# Fitting a nanobody to holo-[acyl-carrier-protein] synthase

A tryptophan, surrounded by leucines, a phenylalanine and charged side chains, marks this site on holo-[acyl-carrier-protein] synthase from Micrococcales. The binder is a nanobody, numbered sequentially rather than by an antibody scheme.

Target: MIRGIGIDVVNIERFAETIRRTPALVGRLFTAKESEGLTARSLAARFAAKEALAKALGAPGGLAWHDAVIEGGRGEPPVIRLTGTCADRAAQLGATRWHVSLTHDEPVAQAVVILEG

Starting nanobody: QVQLVESGGGSVQAGGSLRLSCAASGNTVSTYNMGWFRQAPGKEREGVAALLTSGGGTYYADSVKGRFTVSLDNAKNTVYLQMNSLKPEDTALYYCAAARGSSWLPLSEEPLIDYWGQGTQVTVSA

Folding the sequences together gives this model.
Amino acid sequence: MIRGIGIDVVNIERFAETIRRTPALVGRLFTAKESEGLTARSLAARFAAKEALAKALGAPGGLAWHDAVIEGGRGEPPVIRLTGTCADRAAQLGATRWHVSLTHDEPVAQAVVILEG
Amino acid sequence: QVQLVESGGGSVQAGGSLRLSCAASGNTVSTYNMGWFRQAPGKEREGVAALLTSGGGTYYADSVKGRFTVSLDNAKNTVYLQMNSLKPEDTALYYCAAARGSSWLPLSEEPLIDYWGQGTQVTVSA
């Protein structure tokens, strides 16, 4: 059963400018391992994935950015690992599995997240 | 360029009510996530309430849940904050904020806020 669905679109150039102006934001949104070696375009897509996840969780507020970690995507399908605040909320919704898909085509990056349970 | 203009602030006794308005230029309330922040003297600005246009969700800080309600009027391009059962600790300068694509609003990431209003003062006396 689908327990939640979320989609998000991020303007790549706007996101890149935001992190250029406030470099510390990268570490606040992503773990060091998550962001290592990624371009602004790739980070924008992962940011879209975190936003899409929050919407799929019903946009509850109080979610921690590092509790939703995007892995893979360098020749492998991306996955989201949920912990802490995000995992707790997913459990409240009865979700036991989740899926993410990312895409980008200038000027935007997009992500969709589906929760199942 | 988006302009946000807050109104409805003032002085009220504890237990009273106020309604804040945020008039936005253009089609802002249909395009942006809208939120309310506040800053008490000597404190950091904190998120109070938000309304997510793409998901329809609302968010409230724990300190205001059950007392404050955020709402939207698309026709007037205006966001409201209804504040009931006001307490002295609600005294602050209240800001309207607009941001794209930040479902984690309103409670953490000021660099992701695209536009701020100038603020409206709310003072709650004991």
């Amino acid at each position: 059963m689908i327990r939640g669905i979320g989609i998000d679109v991020v303007n790549i150039e706007r996101f890149a400018e935001t992190i250029r102006r406030t470099p510390a934001l990268v570490g606040r949104l992503f773990t060091a391992k998550e962001s290592e070696g990624l371009t602004a375009r790739s980070l924008a897509a992962r940011f879209a994935a975190k936003e899409a996840l929050a919407k799929a969780l019903g946009a509850p507020g109080g979610l921690a950015w590092h509790d939703a970690v995007i892995e893979g995507g360098r020749g492998e399908p991306p996955v989201i690992r949920l912990t802490g605040t995000c995992a707790d909320r997913a459990a409240q919704l009865g979700a036991t599995r989740w899926h993410v898909s990312l895409t980008h085509d200038e000027p935007v990056a997009q992500a969709v997240v589906i929760l199942e349970g | 360029q988006v302009q946000l203009v807050e109104s409805g602030g003032g002085s009220v006794q504890a237990g009273g009510s106020l309604r804040l308005s945020c008039a936005a230029s253009g089609n802002t309330v249909s395009t942006y996530n809208m939120g309310w922040f506040r800053q008490a003297p000597g404190k950091e600005r904190e998120g109070v309430a938000a309304l997510l246009t793409s998901g329809g969700g609302t968010y409230y800080a724990d300190s205001v849940k059950g007392r404050f309600t955020v709402s939207l009027d698309n026709a007037k391009n205006t966001v409201y904050l209804q504040m009931n059962s006001l307490k002295p600790e609600d005294t602050a300068l209240y800001y309207c904020a607009a941001a794209r694509g930040s479902s984690w609003l309103p409670l953490s990431e000021e660099p992701l806020i695209d536009y701020w209003g100038q603020g409206t003062q709310v003072t709650v006396s004991a």

Every structure and binding outcome here is computed, and none is measured. Each trial mutates the incumbent, the best design so far, and is compared with it. Mutated residues belong to the nanobody, and the residues they contact belong to the target.

## Trial 1

What happens with serine in place of Tyr59 (CDR2) and, in CDR3, aspartate in place of Ser102, arginine in place of Ser103 and phenylalanine in place of Pro111?

Result: The combination is predicted to diminish binding, and no reliable pose emerges. Tyr59 previously lay along the target's Ala59–Gly61 loop, Ser103 hydrogen-bonded to Glu51, and Pro111 touched Thr22. Disturbing any of these could matter.

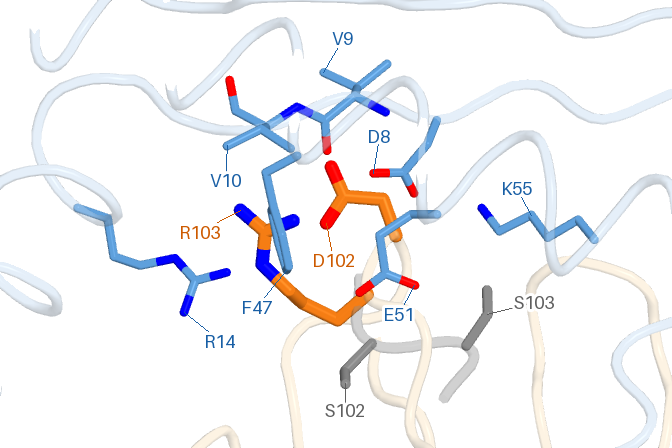
Arginine in place of Ser103 and aspartate in place of Ser102, overlaid on the earlier pose near target Asp8 and Glu51, with old side chains gray, new ones orange and target residues blue. Dashes in these pictures mark polar contacts in a single prediction; some don't hold up in repeat predictions, and the text doesn't count them.

## Trial 2

How do valine in place of Trp104 and phenylalanine in place of Leu112, both in CDR3, fare?

Result: The pair is predicted to boost binding greatly and is kept. The pose shifts, and Val104 gives up tryptophan's packing around Ala54 and Trp65. Leu112 touched Leu25, Phe47 and Trp65, whereas Phe112 meets Phe15, Thr18, Leu25, Leu29 and Phe47. The ring plausibly fills this hydrophobic patch better, though neither mutation is tested alone.

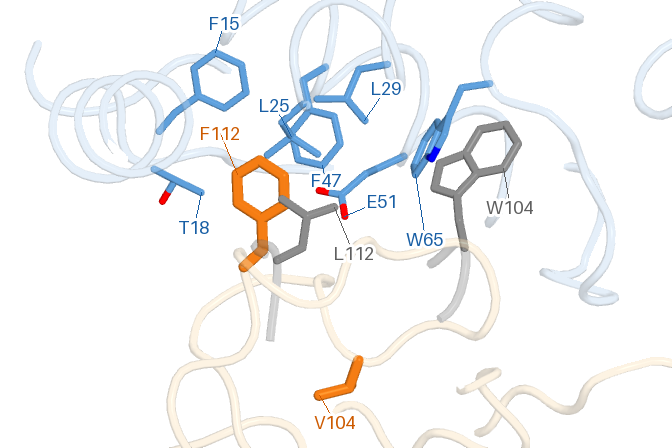
Phenylalanine in place of Leu112 and valine in place of Trp104, with target Phe15, Leu25, Phe47 and Trp65.

## Trial 3

What does glutamate in place of Pro111 do?

Result: It is predicted to diminish binding. Glu111 gains Thr22 packing and a salt bridge to Arg28, but loses proline's Leu25 packing and backbone hydrogen bond to Arg21. Proline's rigid, nonpolar ring may be worth more than the charge pair.

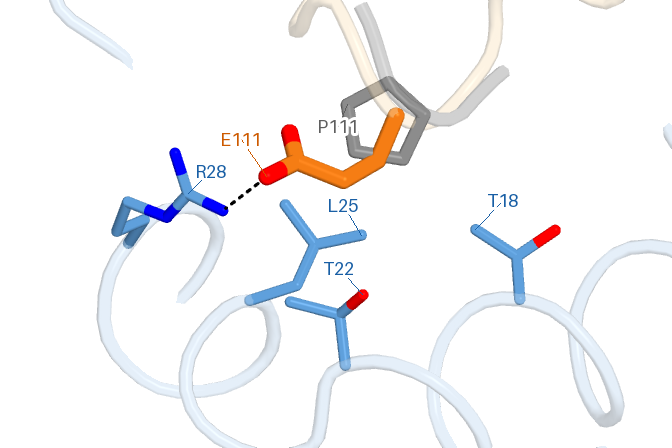
Glutamate in place of Pro111, with target Thr22, Leu25 and Arg28.

## Trial 4

What follows from isoleucine in place of Gly57 (CDR2), glycine in place of both Arg100 and Ser103, and serine in place of Pro106 (all CDR3)?

Result: Together they are predicted to boost binding, making a new incumbent with a shifted pose. Ile57 reaches Lys55. Gly100 replaces a like-charge encounter with Arg14 by a backbone hydrogen bond, and Gly103's backbone bonds to Asp8. Where proline only grazed the target, Ser106 packs against Phe47 and bonds to Glu51 through side chain and backbone NH, a donor proline lacks. The credit cannot be divided.

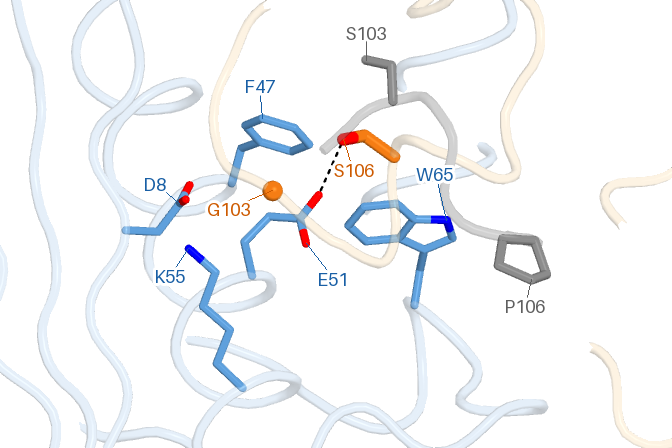
Serine in place of Pro106 and glycine in place of Ser103 near target Asp8 and Glu51, with the old binder overlaid on the new pose.

## Trial 5

Does asparagine in place of Thr31, in CDR1, matter?

Result: This swap is predicted to diminish binding. Neither residue keeps contact with the target, so the interface offers no explanation.

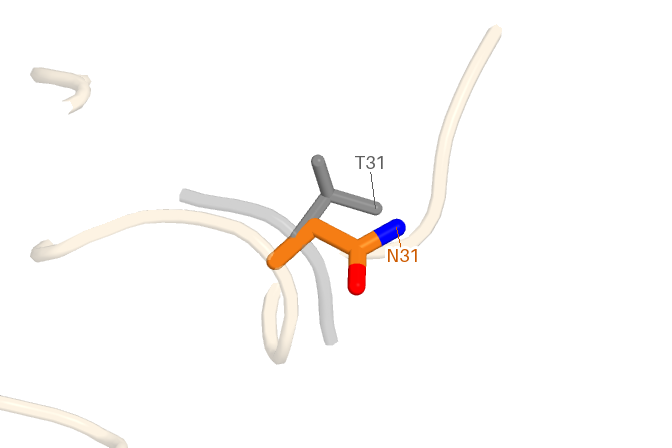
Asparagine in place of Thr31, with no target residue close enough to draw.

## Trial 6

What about arginine in place of Leu105, in CDR3, and glutamate in place of Phe112?

Result: These are predicted to diminish binding sharply, leaving no dependable pose. Leu105 nestled against Glu51, Ala54, Leu63 and Trp65, and Phe112 covered the Leu25 patch. Burying charges on such largely nonpolar surfaces is probably costly.

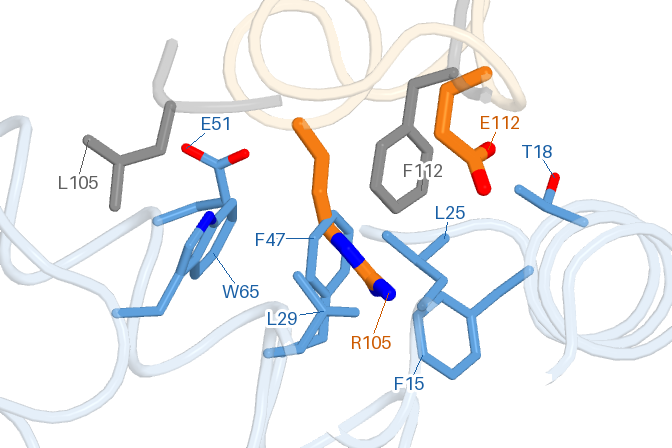
Arginine in place of Leu105 and glutamate in place of Phe112, overlaid on the earlier pose near target Leu25, Phe47 and Trp65.

## Trial 7

What is the effect of methionine in place of Ser108, in CDR3?

Result: Methionine is predicted to boost binding and is carried forward. Neither side chain steadily touches the target, so the effect may be indirect. The nanobody's Val104 leaves target Ala59, while its Tyr59 gains that contact and hydrogen-bonds to the backbones of Gly62 and Leu63.

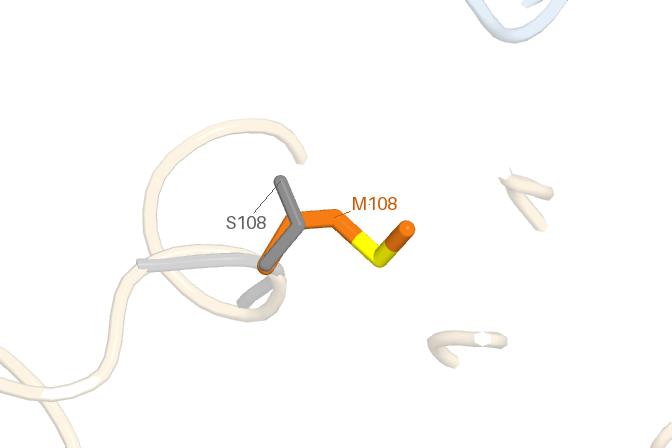
Methionine in place of Ser108, with no target residue within drawing range.

## Trial 8

How does the design respond to alanine in place of Ile57, phenylalanine in place of Leu105, glycine in place of Ser106 and serine in place of Glu109 (CDR3)?

Result: The set is predicted to diminish binding greatly. Ala57 loses only glancing contacts, and Phe105 keeps leucine's partners. However, Gly106 drops the side-chain bond to Glu51, and Ser109 forfeits the Arg28 salt bridge and Trp65 hydrogen bond. These polar losses are likely contributors.

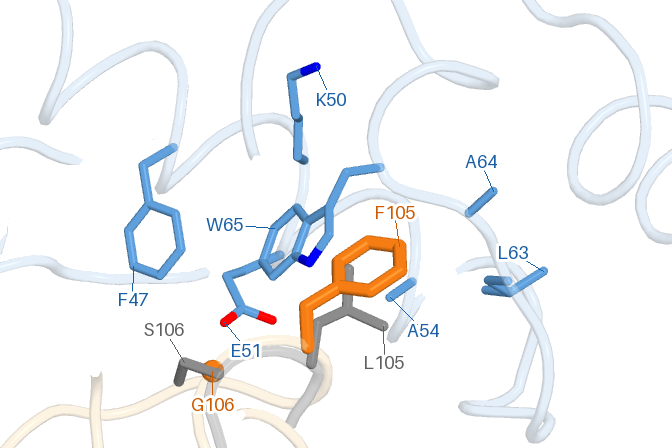
Phenylalanine in place of Leu105 and glycine in place of Ser106, with target Phe47, Glu51 and Trp65.

## Trial 9

What changes with valine in place of Ser102?

Result: The mutation is predicted to diminish binding. Serine hydrogen-bonded to Asp8, the Val9 backbone and, through its own backbone, Lys55. Valine merely brushes Arg14, suggesting that the hydroxyl helps seat the loop.

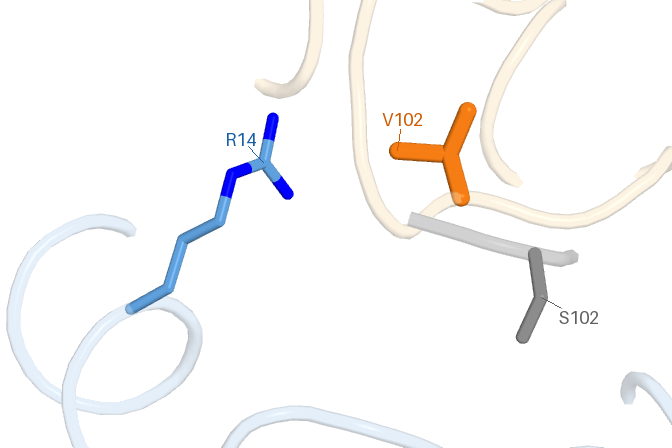
Valine in place of Ser102 near target Arg14, with the old binder overlaid on the new pose.

## Trial 10

How does arginine in place of Tyr59 compare?

Result: Arginine is predicted to diminish binding substantially. A hydrogen bond to Pro60's backbone replaces tyrosine's packing on Ala59, Gly61 and Leu63 and its bonds to Gly62 and Leu63. This target loop seems to suit a flat ring bearing a hydroxyl.

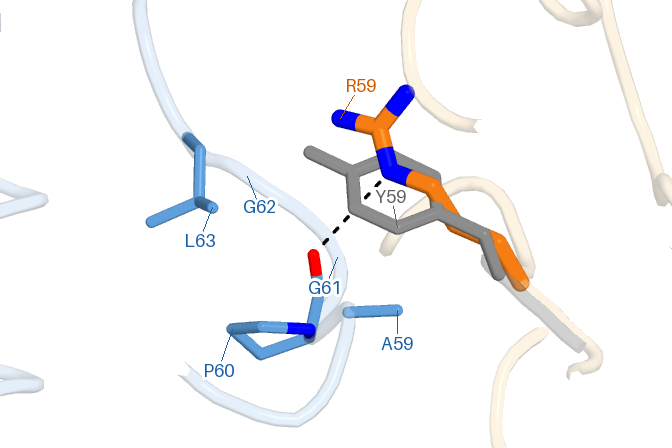
Arginine in place of Tyr59, beside the target's Ala59–Leu63 loop.

## Trial 11

What comes of asparagine in place of Gly103?

Result: It is predicted to diminish binding. Asparagine exchanges glycine's backbone bond to Asp8 for a side-chain bond and adds packing against Phe47 and Glu51. Extra contact does not pay, perhaps because the loop needs glycine's flexibility.

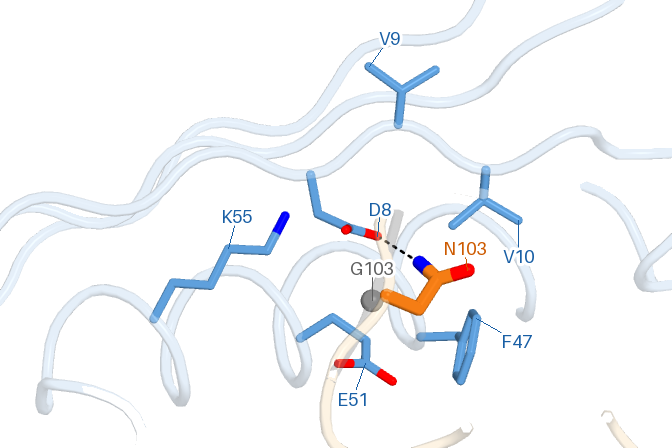
Asparagine in place of Gly103, with target Asp8, Phe47 and Glu51.

## Trial 12

What happens with arginine in place of Gly100 and tryptophan in place of Val104?

Result: Restoring these starting residues is predicted to diminish binding greatly. Arg100 again faces the like-charged Arg14, losing the backbone bond. Trp104 keeps its Glu51 bond and engages Ala59 and Pro60, while the nanobody's Tyr59 loses its hydrogen bonds to that loop. Repulsion and crowding may both contribute.

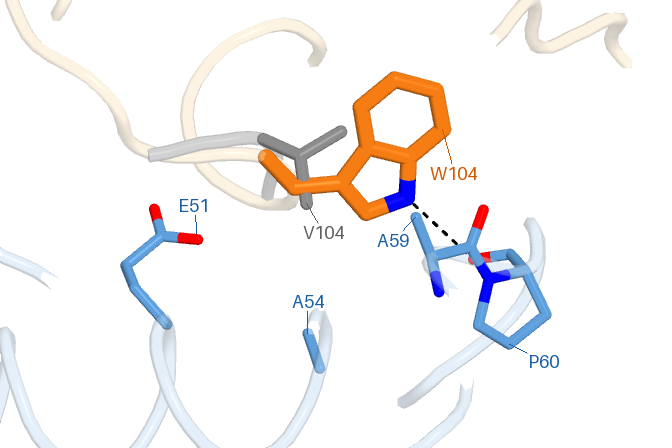
Tryptophan in place of Val104, with target Glu51, Ala59 and Pro60.

## Trial 13

What do histidine in place of Gly103, methionine in place of Leu105, phenylalanine in place of Ser106 and aspartate in place of Glu109 do together?

Result: They are predicted to diminish binding severely. Met105 retains leucine's contacts, and Asp109 keeps the Arg28 and Trp65 bonds without the packing. His103 behaves much like asparagine, and Phe106 abandons Glu51 and Phe47, making these positions the likelier causes.

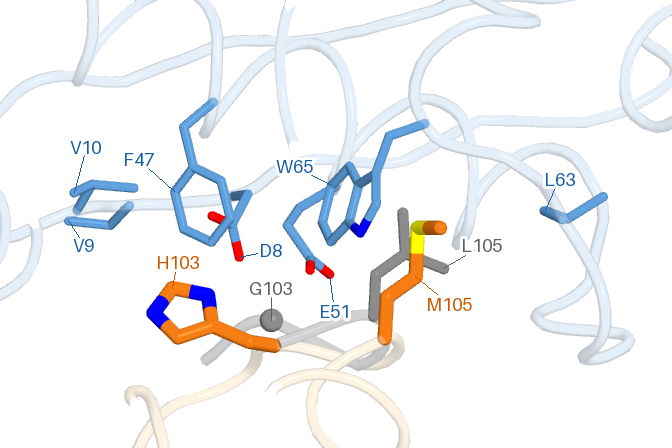
Methionine in place of Leu105 and histidine in place of Gly103, with target Asp8, Glu51 and Trp65.

## Trial 14

How do lysine in place of Ser102 and isoleucine in place of Leu105 perform?

Result: This pairing is predicted to diminish binding. Ile105 preserves leucine's contacts. Lys102 packs against Val9 and still bonds to Lys55, but loses the hydroxyl's bonds to Asp8 and Val9, the more plausible cost.

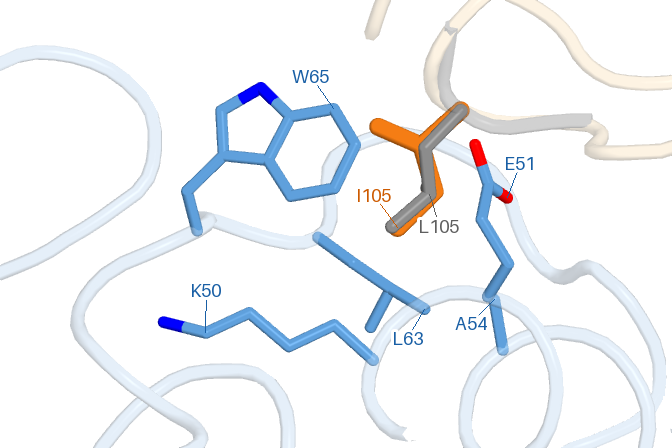
Isoleucine in place of Leu105, with target Ala54, Leu63 and Trp65.

## Trial 15

What about tyrosine in place of Gly103?

Result: Tyrosine is predicted to diminish binding greatly. Its ring lies against Val10, Phe47 and Glu51, but the Asp8 bond disappears, as does the nanobody's Leu105 packing on Glu51. Bulk here appears to disturb the loop's fit.

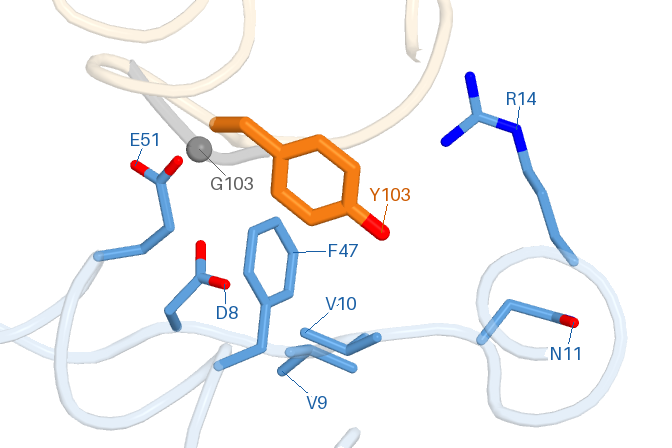
Tyrosine in place of Gly103, with target Asp8, Val10, Phe47 and Glu51.

## Trial 16

What does tryptophan in place of Gly101, in CDR3, bring?

Result: Binding is predicted to stay about level, and the incumbent stands. Glycine only skimmed Arg14, whereas tryptophan packs against Arg14, Phe15 and Phe47. Lost backbone bonds from Gly103 to target Asp8 and Phe112 to target Arg14 may cancel that gain.

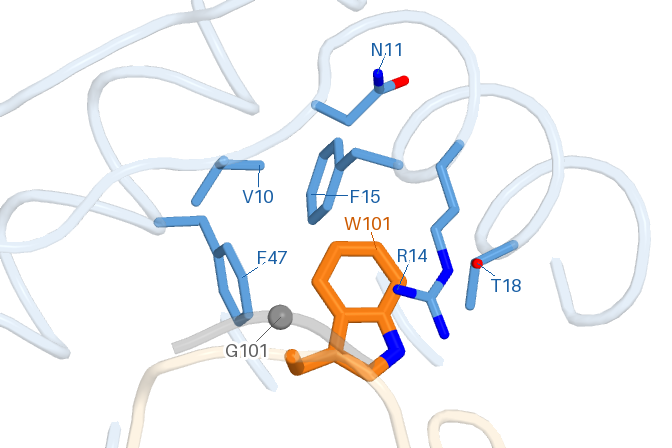
Tryptophan in place of Gly101, with target Arg14, Phe15 and Phe47.

## Trial 17

What follows from proline in place of Ser102 and arginine in place of Gly103?

Result: The two are predicted to diminish binding steeply. Pro102 keeps only the Lys55 bond, and Arg103 brings positive charge near Arg14. Both release Asp8, probably unseating this stretch of CDR3.

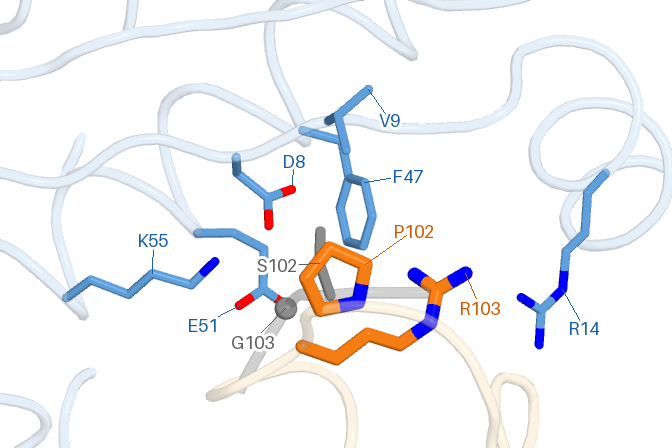
Proline in place of Ser102 and arginine in place of Gly103, with target Asp8, Arg14 and Lys55.

## Trial 18

How do arginine in place of both Leu52 (CDR2) and Gly103, and leucine in place of both Ile57 and Val104, fare?

Result: The group is predicted to diminish binding. Leu57 settles on Ala59, and Leu104 adds packing with Ala54, Lys55 and Ala59. But Arg52 nears Lys55, which leucine only grazed, and Arg103 trades the Asp8 bond for proximity to Arg14. Repulsion may outweigh the packing.

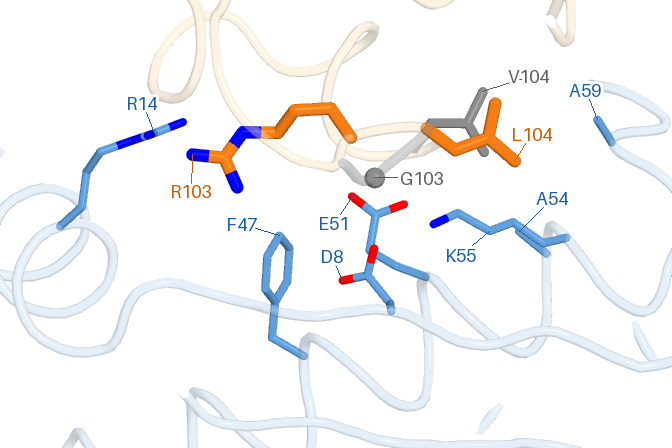
Leucine in place of Val104 and arginine in place of Gly103, with target Arg14, Ala54 and Lys55.

## What the predictions favor

The best design comes from trial 7 and includes the mutations of trials 2 and 4. Relative to the start, these are predicted to boost binding greatly, with a confidently modelled interface.

Final nanobody: QVQLVESGGGSVQAGGSLRLSCAASGNTVSTYNMGWFRQAPGKEREGVAALLTSGGITYYADSVKGRFTVSLDNAKNTVYLQMNSLKPEDTALYYCAAAGGSGVLSLMEEPFIDYWGQGTQVTVSA

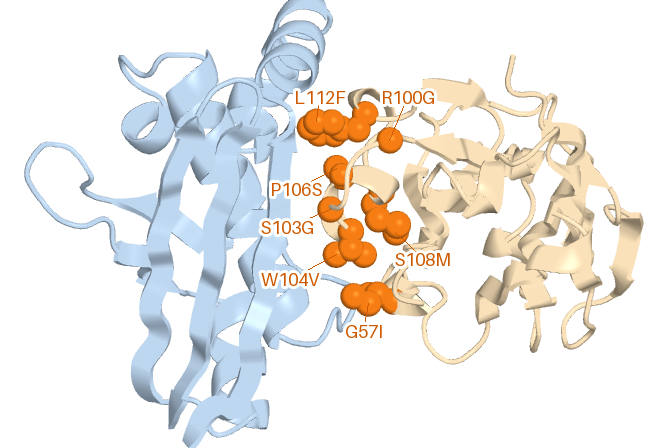
The final complex, with the target pale blue, the nanobody pale orange and side chains that differ from the start as orange spheres.

The predictions favor hydrophobic nanobody side chains at the core: Phe112 on the target's Phe15–Leu25–Phe47 patch, Leu105 against Leu63 and Trp65, and Pro111 beside Leu25. Tyr59 supplies a ring and hydroxyl for the target's Ala59–Leu63 loop.

They also favor small residues in CDR3. Gly100 bonds to target Arg14, Ser102 and Gly103 to Asp8, and Val104 and Ser106 to Glu51, often through the backbone. Acidic Glu109 and Asp114 pair with target Arg28 and Arg14. Met108 helps without direct contact.

Avoid charges at 105 and 112, arginine near the target's Arg14 or Lys55, anything larger than glycine at 103, and loss of the hydroxyls at 59, 102 and 106, remembering that several of these cautions rest on combined mutations.